Side-chain swaps in a minibinder against a DUF3168 protein

The target is a DUF3168 domain-containing protein from Bacillales. Its site combines strands, which carry both hydrophobic and polar side chains, with loops rich in acidic residues and prolines. The binder is a helical miniprotein of 77 residues. All structures and outcomes here come from computational prediction, and none is confirmed by experiment.

Target sequence: MTPVMLMMALKEFLVKELADDAATIPAVHLGALPSKTAATRDDPVFPLIIIRPMEGDSDKDESRAQVKLLFGTQSEDDSGFIDVLNLMERVRILLMRQRIIDKKFRIEPDWKWKFLEDQPEPQWICQAVTTWTLPQIRQEVIL

Starting binder: DDKLDEIVDFALELMESDEAKRAFKEDVERMRKKFRGKGDEKEELKALKQVIFLHFLASGNLDAYEEAMEFKRKKVQ

Predicted structure:
């Protein structure tokens, strides 16, 4: 079981759950924004979420991965930080309420987040680090 | 003038490929042409920040963006 499978499942979950909100649906990206040959020629559309792998580990008992979630919104007013924090909070609640995605990826309760120190206004950016427990090949509880 | 050049050079050092560096240089040049003759260094620095941000966002390397902004803060004051 690879972190790629987790990231794909997470993208699918977020796209589905956020689509039920009548407001603007964030574009959800894996790793980075879509490839381009000339950077910034096609500027990204906001709001957005970028799902990035950070690191992982495995031992005989557990397999874990850290996944960074980057949240971006665009607002011309000085309260634009509220929009990005609300987006992050919506995602946090969705993930912590669900806890298990694709019947096999369990989010741990830890949630570390931060703002960028220099916000690139009118874009507002924050990011959160999440920890996931992945299936072990040796044992799977069926009962 | 030289502050912007130093910031651009620092950001270039953080880029992973010659293609990324070339694209960034082209975007910086395009941005600087818009500010030629206007004399507002503050707005030009804000525009440069945007160019740097969008490049590192596209490559998924906002750690590099924060490093470049820390360097910028030292150079501006």
């Amino acid at each position: 079981m690879t972190p790629v499978m987790l990231m794909m499942a997470l993208k699918e979950f977020l796209v589905k759950e956020l689509a039920d909100d009548a407001a603007t649906i964030p574009a959800v990206h894996l790793g980075a924004l879509p490839s381009k040959t000339a950077a910034t020629r096609d500027d990204p559309v906001f709001p957005l979420i970028i799902i990035r792998p950070m690191e992982g580990d495995s031992d005989k008992d557990e397999s874990r991965a850290q996944v960074k979630l980057l949240f971006g919104t665009q607002s011309e007013d000085d309260s634009g930080f509220i929009d990005v924090l609300n987006l992050m909070e919506r995602v946090r609640i969705l993930l912590m309420r669900q806890r298990i995605i694709d019947k096999k990826f369990r989010i741990e309760p830890d949630w570390k987040w931060k703002f960028l120190e220099d916000q690139p206004e009118p874009q507002w950016i924050c990011q959160a680090v999440t920890t996931w427990t992945l299936p072990q090949i040796r044992q799977e509880v069926i009962l | 003038d030289d502050k912007l050049d130093e910031i651009v050079d620092f950001a270039l050092e953080l880029m992973e490929s010659d293609e990324a560096k070339r694209a960034f240089k082209e975007d910086v040049e395009r941005m600087r042409k818009k500010f030629r003759g206007k004399g507002d260094e503050k707005e030009e620095l804000k525009a440069l920040k945007q160019v740097i941000f969008l490049h590192f966002l596209a490559s998924g390397n906002l750690d590099a963006y924060e490093e470049a902004m820390e360097f910028k803060r030292k150079k501006v004051q």

Every swap is in the binder. Each design is built on, and compared with, the best design so far.

The first design carries D18E in helix 2, and its predicted affinity stands about level with that of the start. Neither acid makes a lasting contact with the target, so the extra methylene seems to matter little. D18 stays.

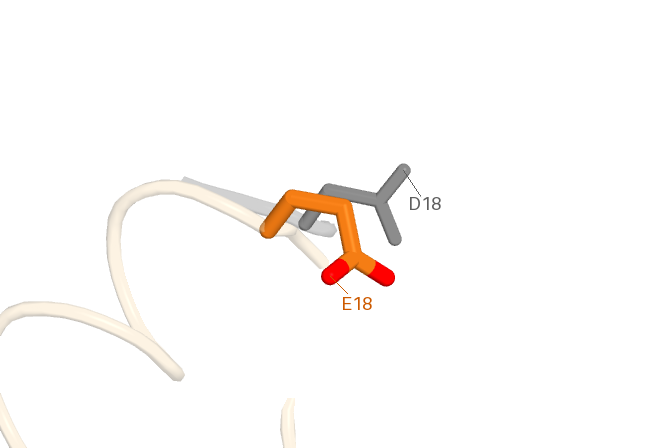
D18E, with the old side chain gray and the new one orange; target residues, blue in close-ups, are too distant to be drawn here. In every panel, a dashed line is a polar contact in that particular model; the text counts only contacts that most of the models share.

With F53L in helix 3 and Y65H in helix 4, binding is predicted to be severely compromised. In the start, binder F53 rests against target F46, P120, Q123 and I125, while binder Y65 lies on target L116 and hydrogen-bonds to the D118 backbone. The variant cannot be placed reliably, so its contacts are unknown. Shrinking both side chains plausibly removes too much packing, and both swaps are dropped.

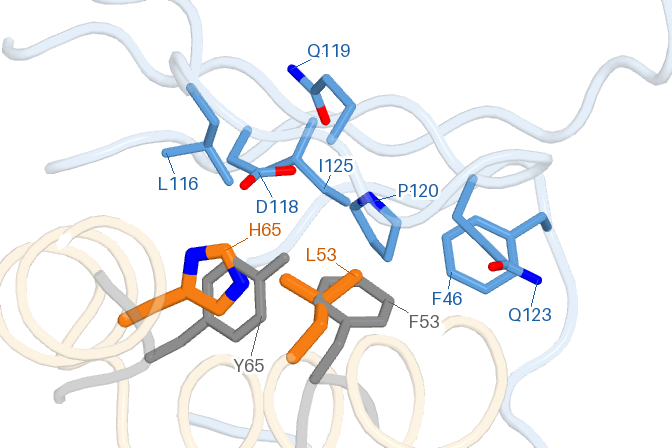
F53L and Y65H with target F46, L116, D118, P120, Q123 and I125.

Should D27H in helix 2 and E66R in helix 4 be adopted, the target is expected to be held more weakly. Binder D27 only grazes target A39 and T40, and histidine finds no lasting partner. Binder E66 lies against target L116, whereas arginine merely brushes E117. That lost packing may be the cost, though neither swap is tested alone. Neither is kept.

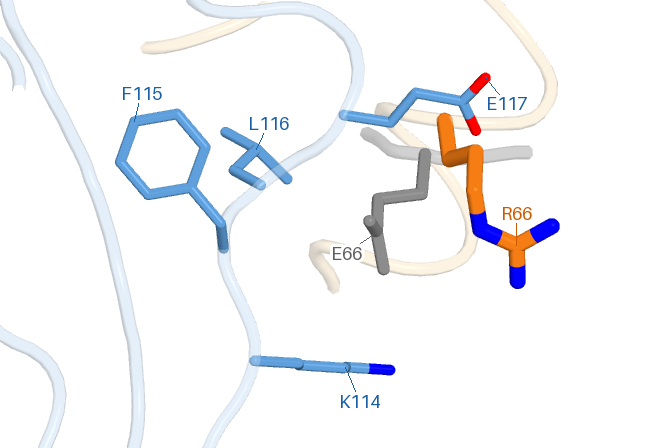
E66R with target K114, F115, L116 and E117.

The next change is H55N in helix 3, and the modelled hold is neither clearly tighter nor looser. Histidine leans on target A39 and asparagine gives that up, suggesting a dispensable contact. H55 stays.

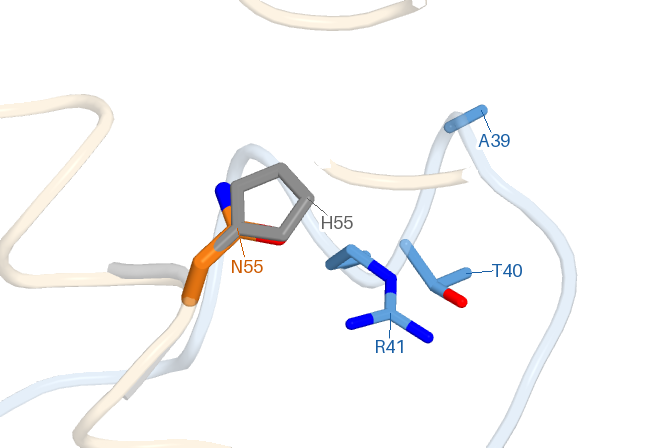
H55N with target A39, T40 and R41.

Predicted affinity after H55F and L62Q stands below that of the best design so far. Binder F55 loses target A39. In helix 4, position 62 trades packing on target L70 for a hydrogen bond to Q127. Binder K49 gains packing on target Q119, but binder Q50 loses its bond to the target P120 backbone. Since losing A39 is tolerated with H55N, a polar group beside L70 is the likelier problem. The pair is set aside.

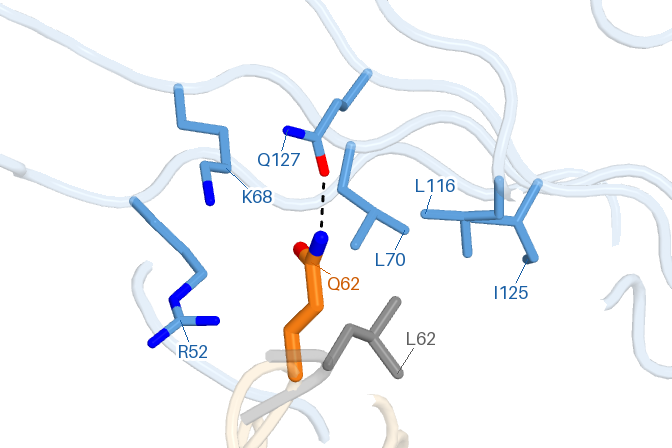
L62Q with target R52, L70, L116, I125 and Q127.

If K42G and H55N were made together in helix 3, predicted binding would be essentially untouched. Binder position 42 has no steady partner as lysine or glycine, and N55 again lets go of target A39. Neither swap carries forward.

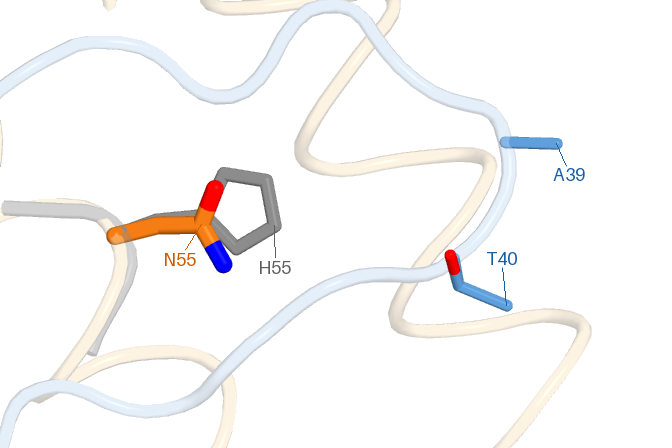
H55N with target A39 and T40.

Should L54K in helix 3 and K74R in helix 4 be adopted, the target is predicted to be held more tightly. Binder L54 rests on target P44, while lysine lightly touches R41, D43 and P44. Binder L57 gains target P44 and loses L70, and position 74 makes no lasting contact either way. A positive charge may suit the loop bearing target D42 and D43, but the credit belongs to the pair. Both are kept in the new best design so far.

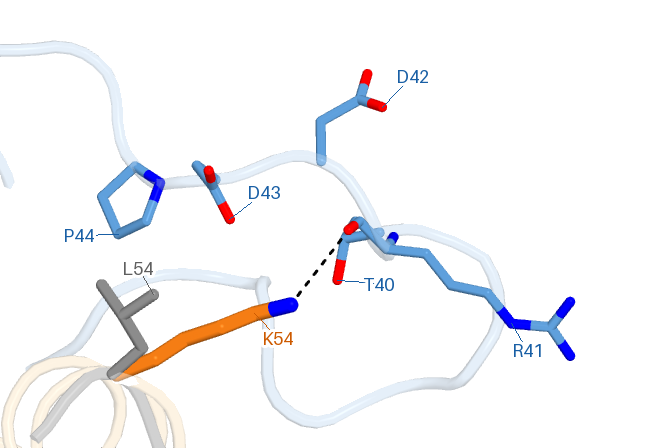
L54K with target R41, D42, D43 and P44.

The changes A58P in helix 3 and R73T in helix 4 leave the computed hold about the same. Proline has no amide hydrogen, and the backbone bond from binder A58 to target L33 gives way to glancing contacts. Threonine loses the arginine's salt bridges to target E117 and D118. Binder L57 also leaves target L33, and binder G60 loses its backbone bond to target R52. These losses do not explain the level result. Neither swap is retained.

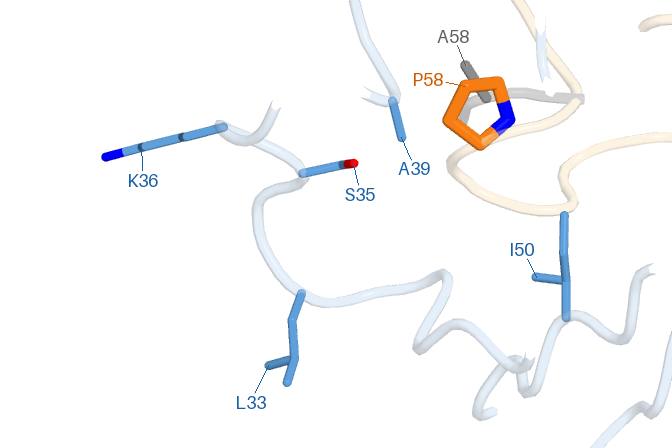
A58P with target L33, S35, K36, A39 and I50.

After R30Y in helix 2 and F53I, predicted affinity falls below that of the best design so far. Tyrosine removes a like charge near target R41 but finds no partner. Isoleucine keeps target P120 and I125 while losing F46 and Q123. Binder Q50 also loses hydrogen bonds to target P120 and Q123, and binder L57 leaves target P44. The shorter, branched side chain probably cannot span the patch the ring covers. Both swaps are dropped.

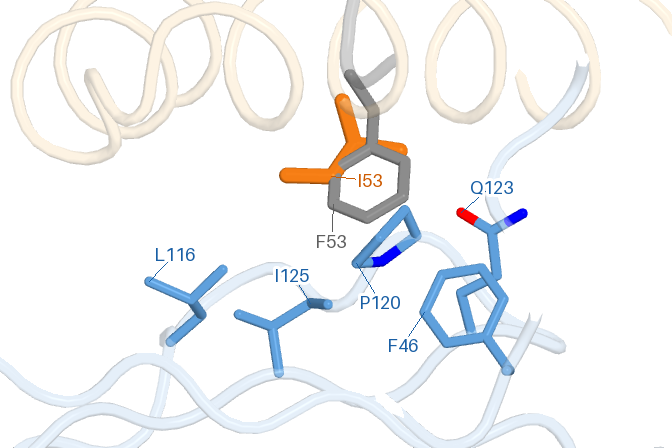
F53I with target F46, L116, P120, Q123 and I125.

If A23L were made in helix 2, binding would be expected to change little. Alanine has no steady contact in the best design so far, and leucine reaches target A38 and A39. Extra packing on these small loop residues appears to add little, so A23 stays.

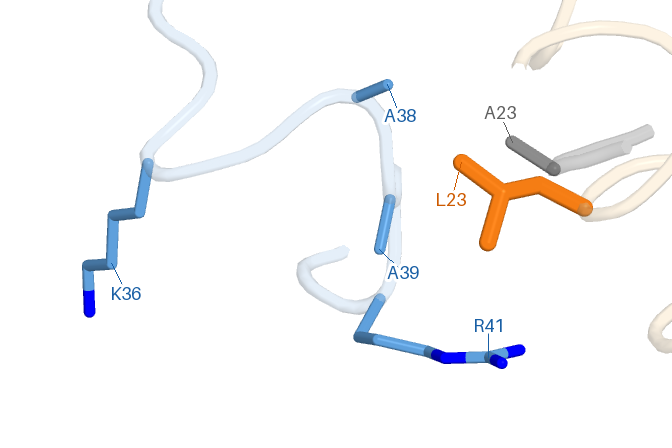
A23L with target K36, A38, A39 and R41.

With L62N and R73K adopted, the target is predicted to be held more weakly. Binder N62 exchanges packing on target L70 for a hydrogen bond to R52, and binder K73 loses the salt bridges, only skimming target E117. Binder K49 and L57 gain contacts, but Q50 loses its bonds to target P120 and Q123, and binder F53 parts from Q123. As with L62Q, a polar amide seems a poor substitute for leucine, though again the swap is not isolated. Neither swap is kept.

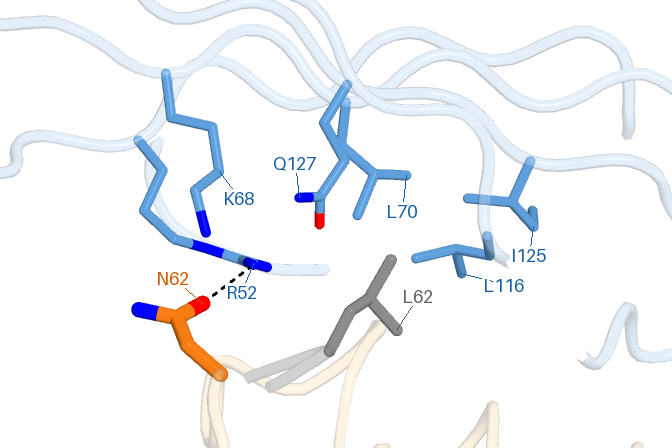
L62N with target R52, L70, L116, I125 and Q127.

Next come F53A and Y65F, and the modelled hold is looser. Alanine retains only target P120. Binder F65 packs against target L116 and P120 but has no hydroxyl for the D118 backbone. Binder Q50 again loses its bonds to target P120 and Q123, and binder L57 leaves target L33. Either swap could be responsible, and the F53 ring may also help position its neighbours. Both are discarded.

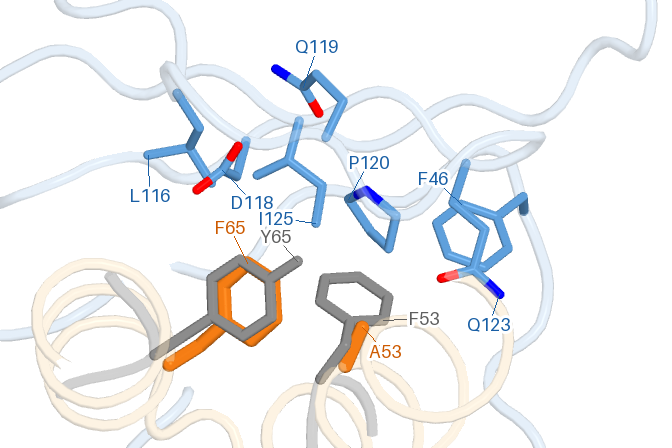
F53A and Y65F with target F46, L116, D118, P120, Q123 and I125.

Predicted affinity after S59Q, at the end of helix 3, stands about level with that of the best design so far. Serine grazes target A32 and R52. Glutamine bonds to R52 through its backbone, so the longer side chain appears to contribute little. The swap is not taken up.

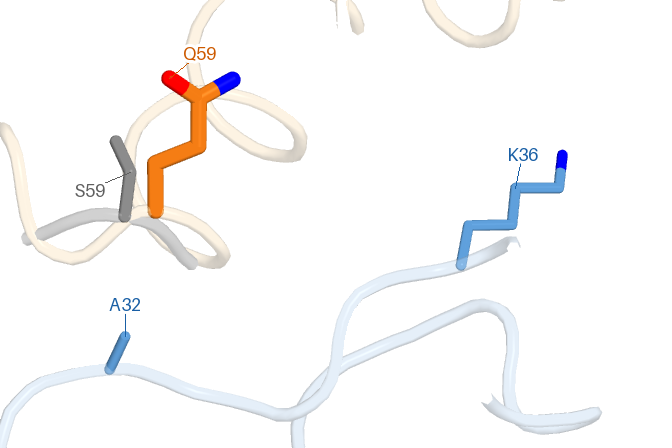
S59Q with target A32 and K36.

If L62M is made, binding is predicted to improve. Both side chains rest on target L70, so the contacts alone do not explain the gain. Methionine stays hydrophobic, unlike the two amides, and its longer, flexible chain may fit the strand surface better than leucine. M62 joins K54 and R74 in the best design so far.

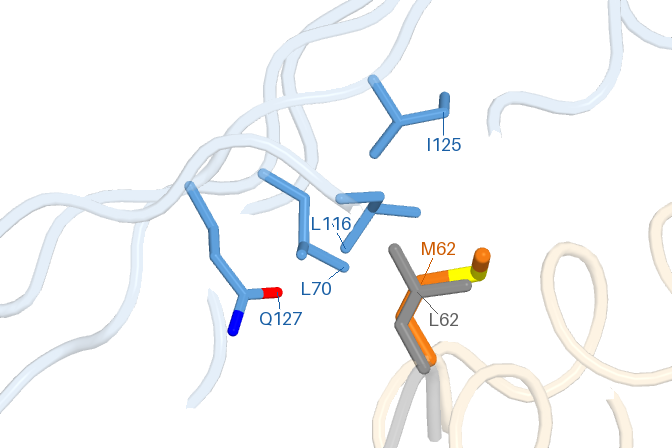
L62M with target L70, L116, I125 and Q127.

Should Q50Y and K54M be adopted in helix 3, the target is expected to be held far more weakly. Binder Q50 hydrogen-bonds to target Q123 and the backbone of P120 and E121, and tyrosine abandons these to pack against and bond to D43. Binder K54, by now salt-bridged to target D43, becomes a neutral side chain lying on D43 and P44. New contacts from binder M62 to target L116 and binder D63 to target K114 do not compensate. Either or both polar losses may drive the drop, and the pair is rejected.

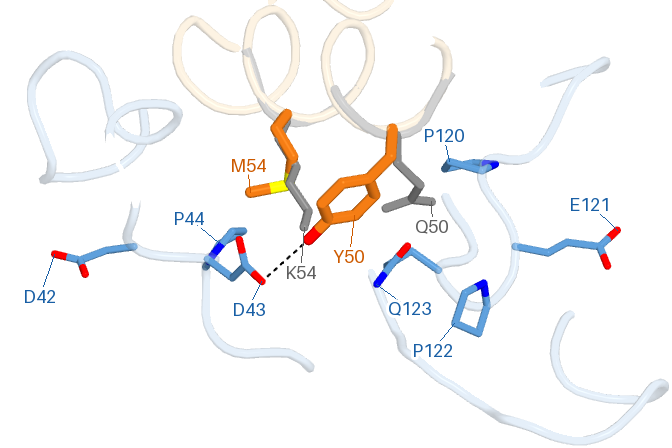
Q50Y and K54M with target D43, P44, P120, E121 and Q123.

The changes D1S, at the N terminus, and S59V give a tighter predicted hold. Binder position 1 has no lasting contact before or after. In this background, serine and valine at 59 make the same backbone bond to target R52, while binder M62 gains packing on target L116 and I125. The benefit may therefore be indirect, and it cannot be assigned to one swap. Both are kept.

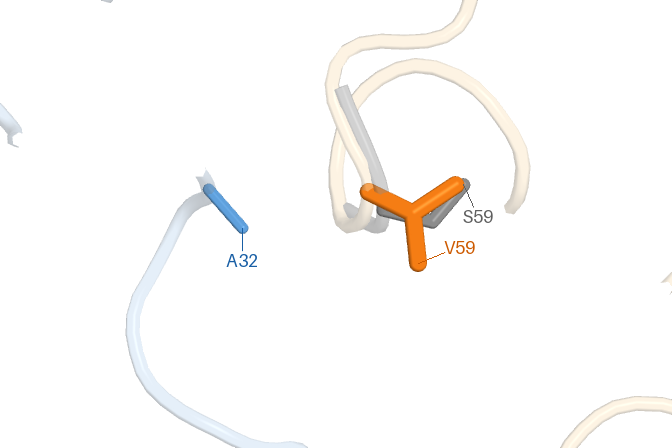
S59V with target A32.

The best design overall carries D1S, L54K, S59V, L62M and K74R. Its predicted binding is far better than that of the start, and its interface is modelled with confidence.

Final binder: SDKLDEIVDFALELMESDEAKRAFKEDVERMRKKFRGKGDEKEELKALKQVIFKHFLAVGNMDAYEEAMEFKRRKVQ

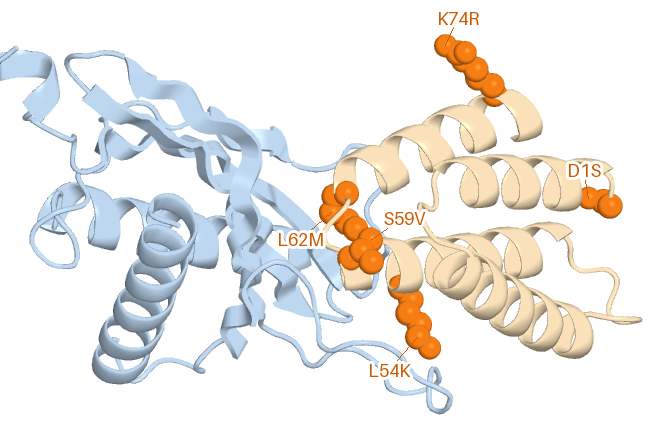
The final complex, target pale blue and binder pale orange, with side chains that differ from the start as orange spheres.

The predictions favor a hydrophobic centre presented by helices 3 and 4. It has phenylalanine at binder 53 over target F46, P120, Q123 and I125, and methionine at binder 62 over target L70, L116 and I125. Binder L57, never swapped, covers target L33, P44 and F46. Tyrosine at binder 65 supplies both a ring for target L116 and a hydroxyl for the D118 backbone.

Around that centre, they favor glutamine at binder 50, bonding to target P120, E121 and Q123, and lysine at binder 54 near the acidic loop. Valine at 59 accompanies a gain, and the binder backbone from 58 to 60 bonds to target L33 and R52. In the final model, binder D63 and E66 pair with target lysines, and binder K49 and R73 with target D118.

The predictions argue against smaller side chains at binder 53, polar amides at 62, replacing Q50 or Y65, and reversing the charge at 66, although each warning rests on paired swaps. They offer little reward for extra packing on target A38 and A39.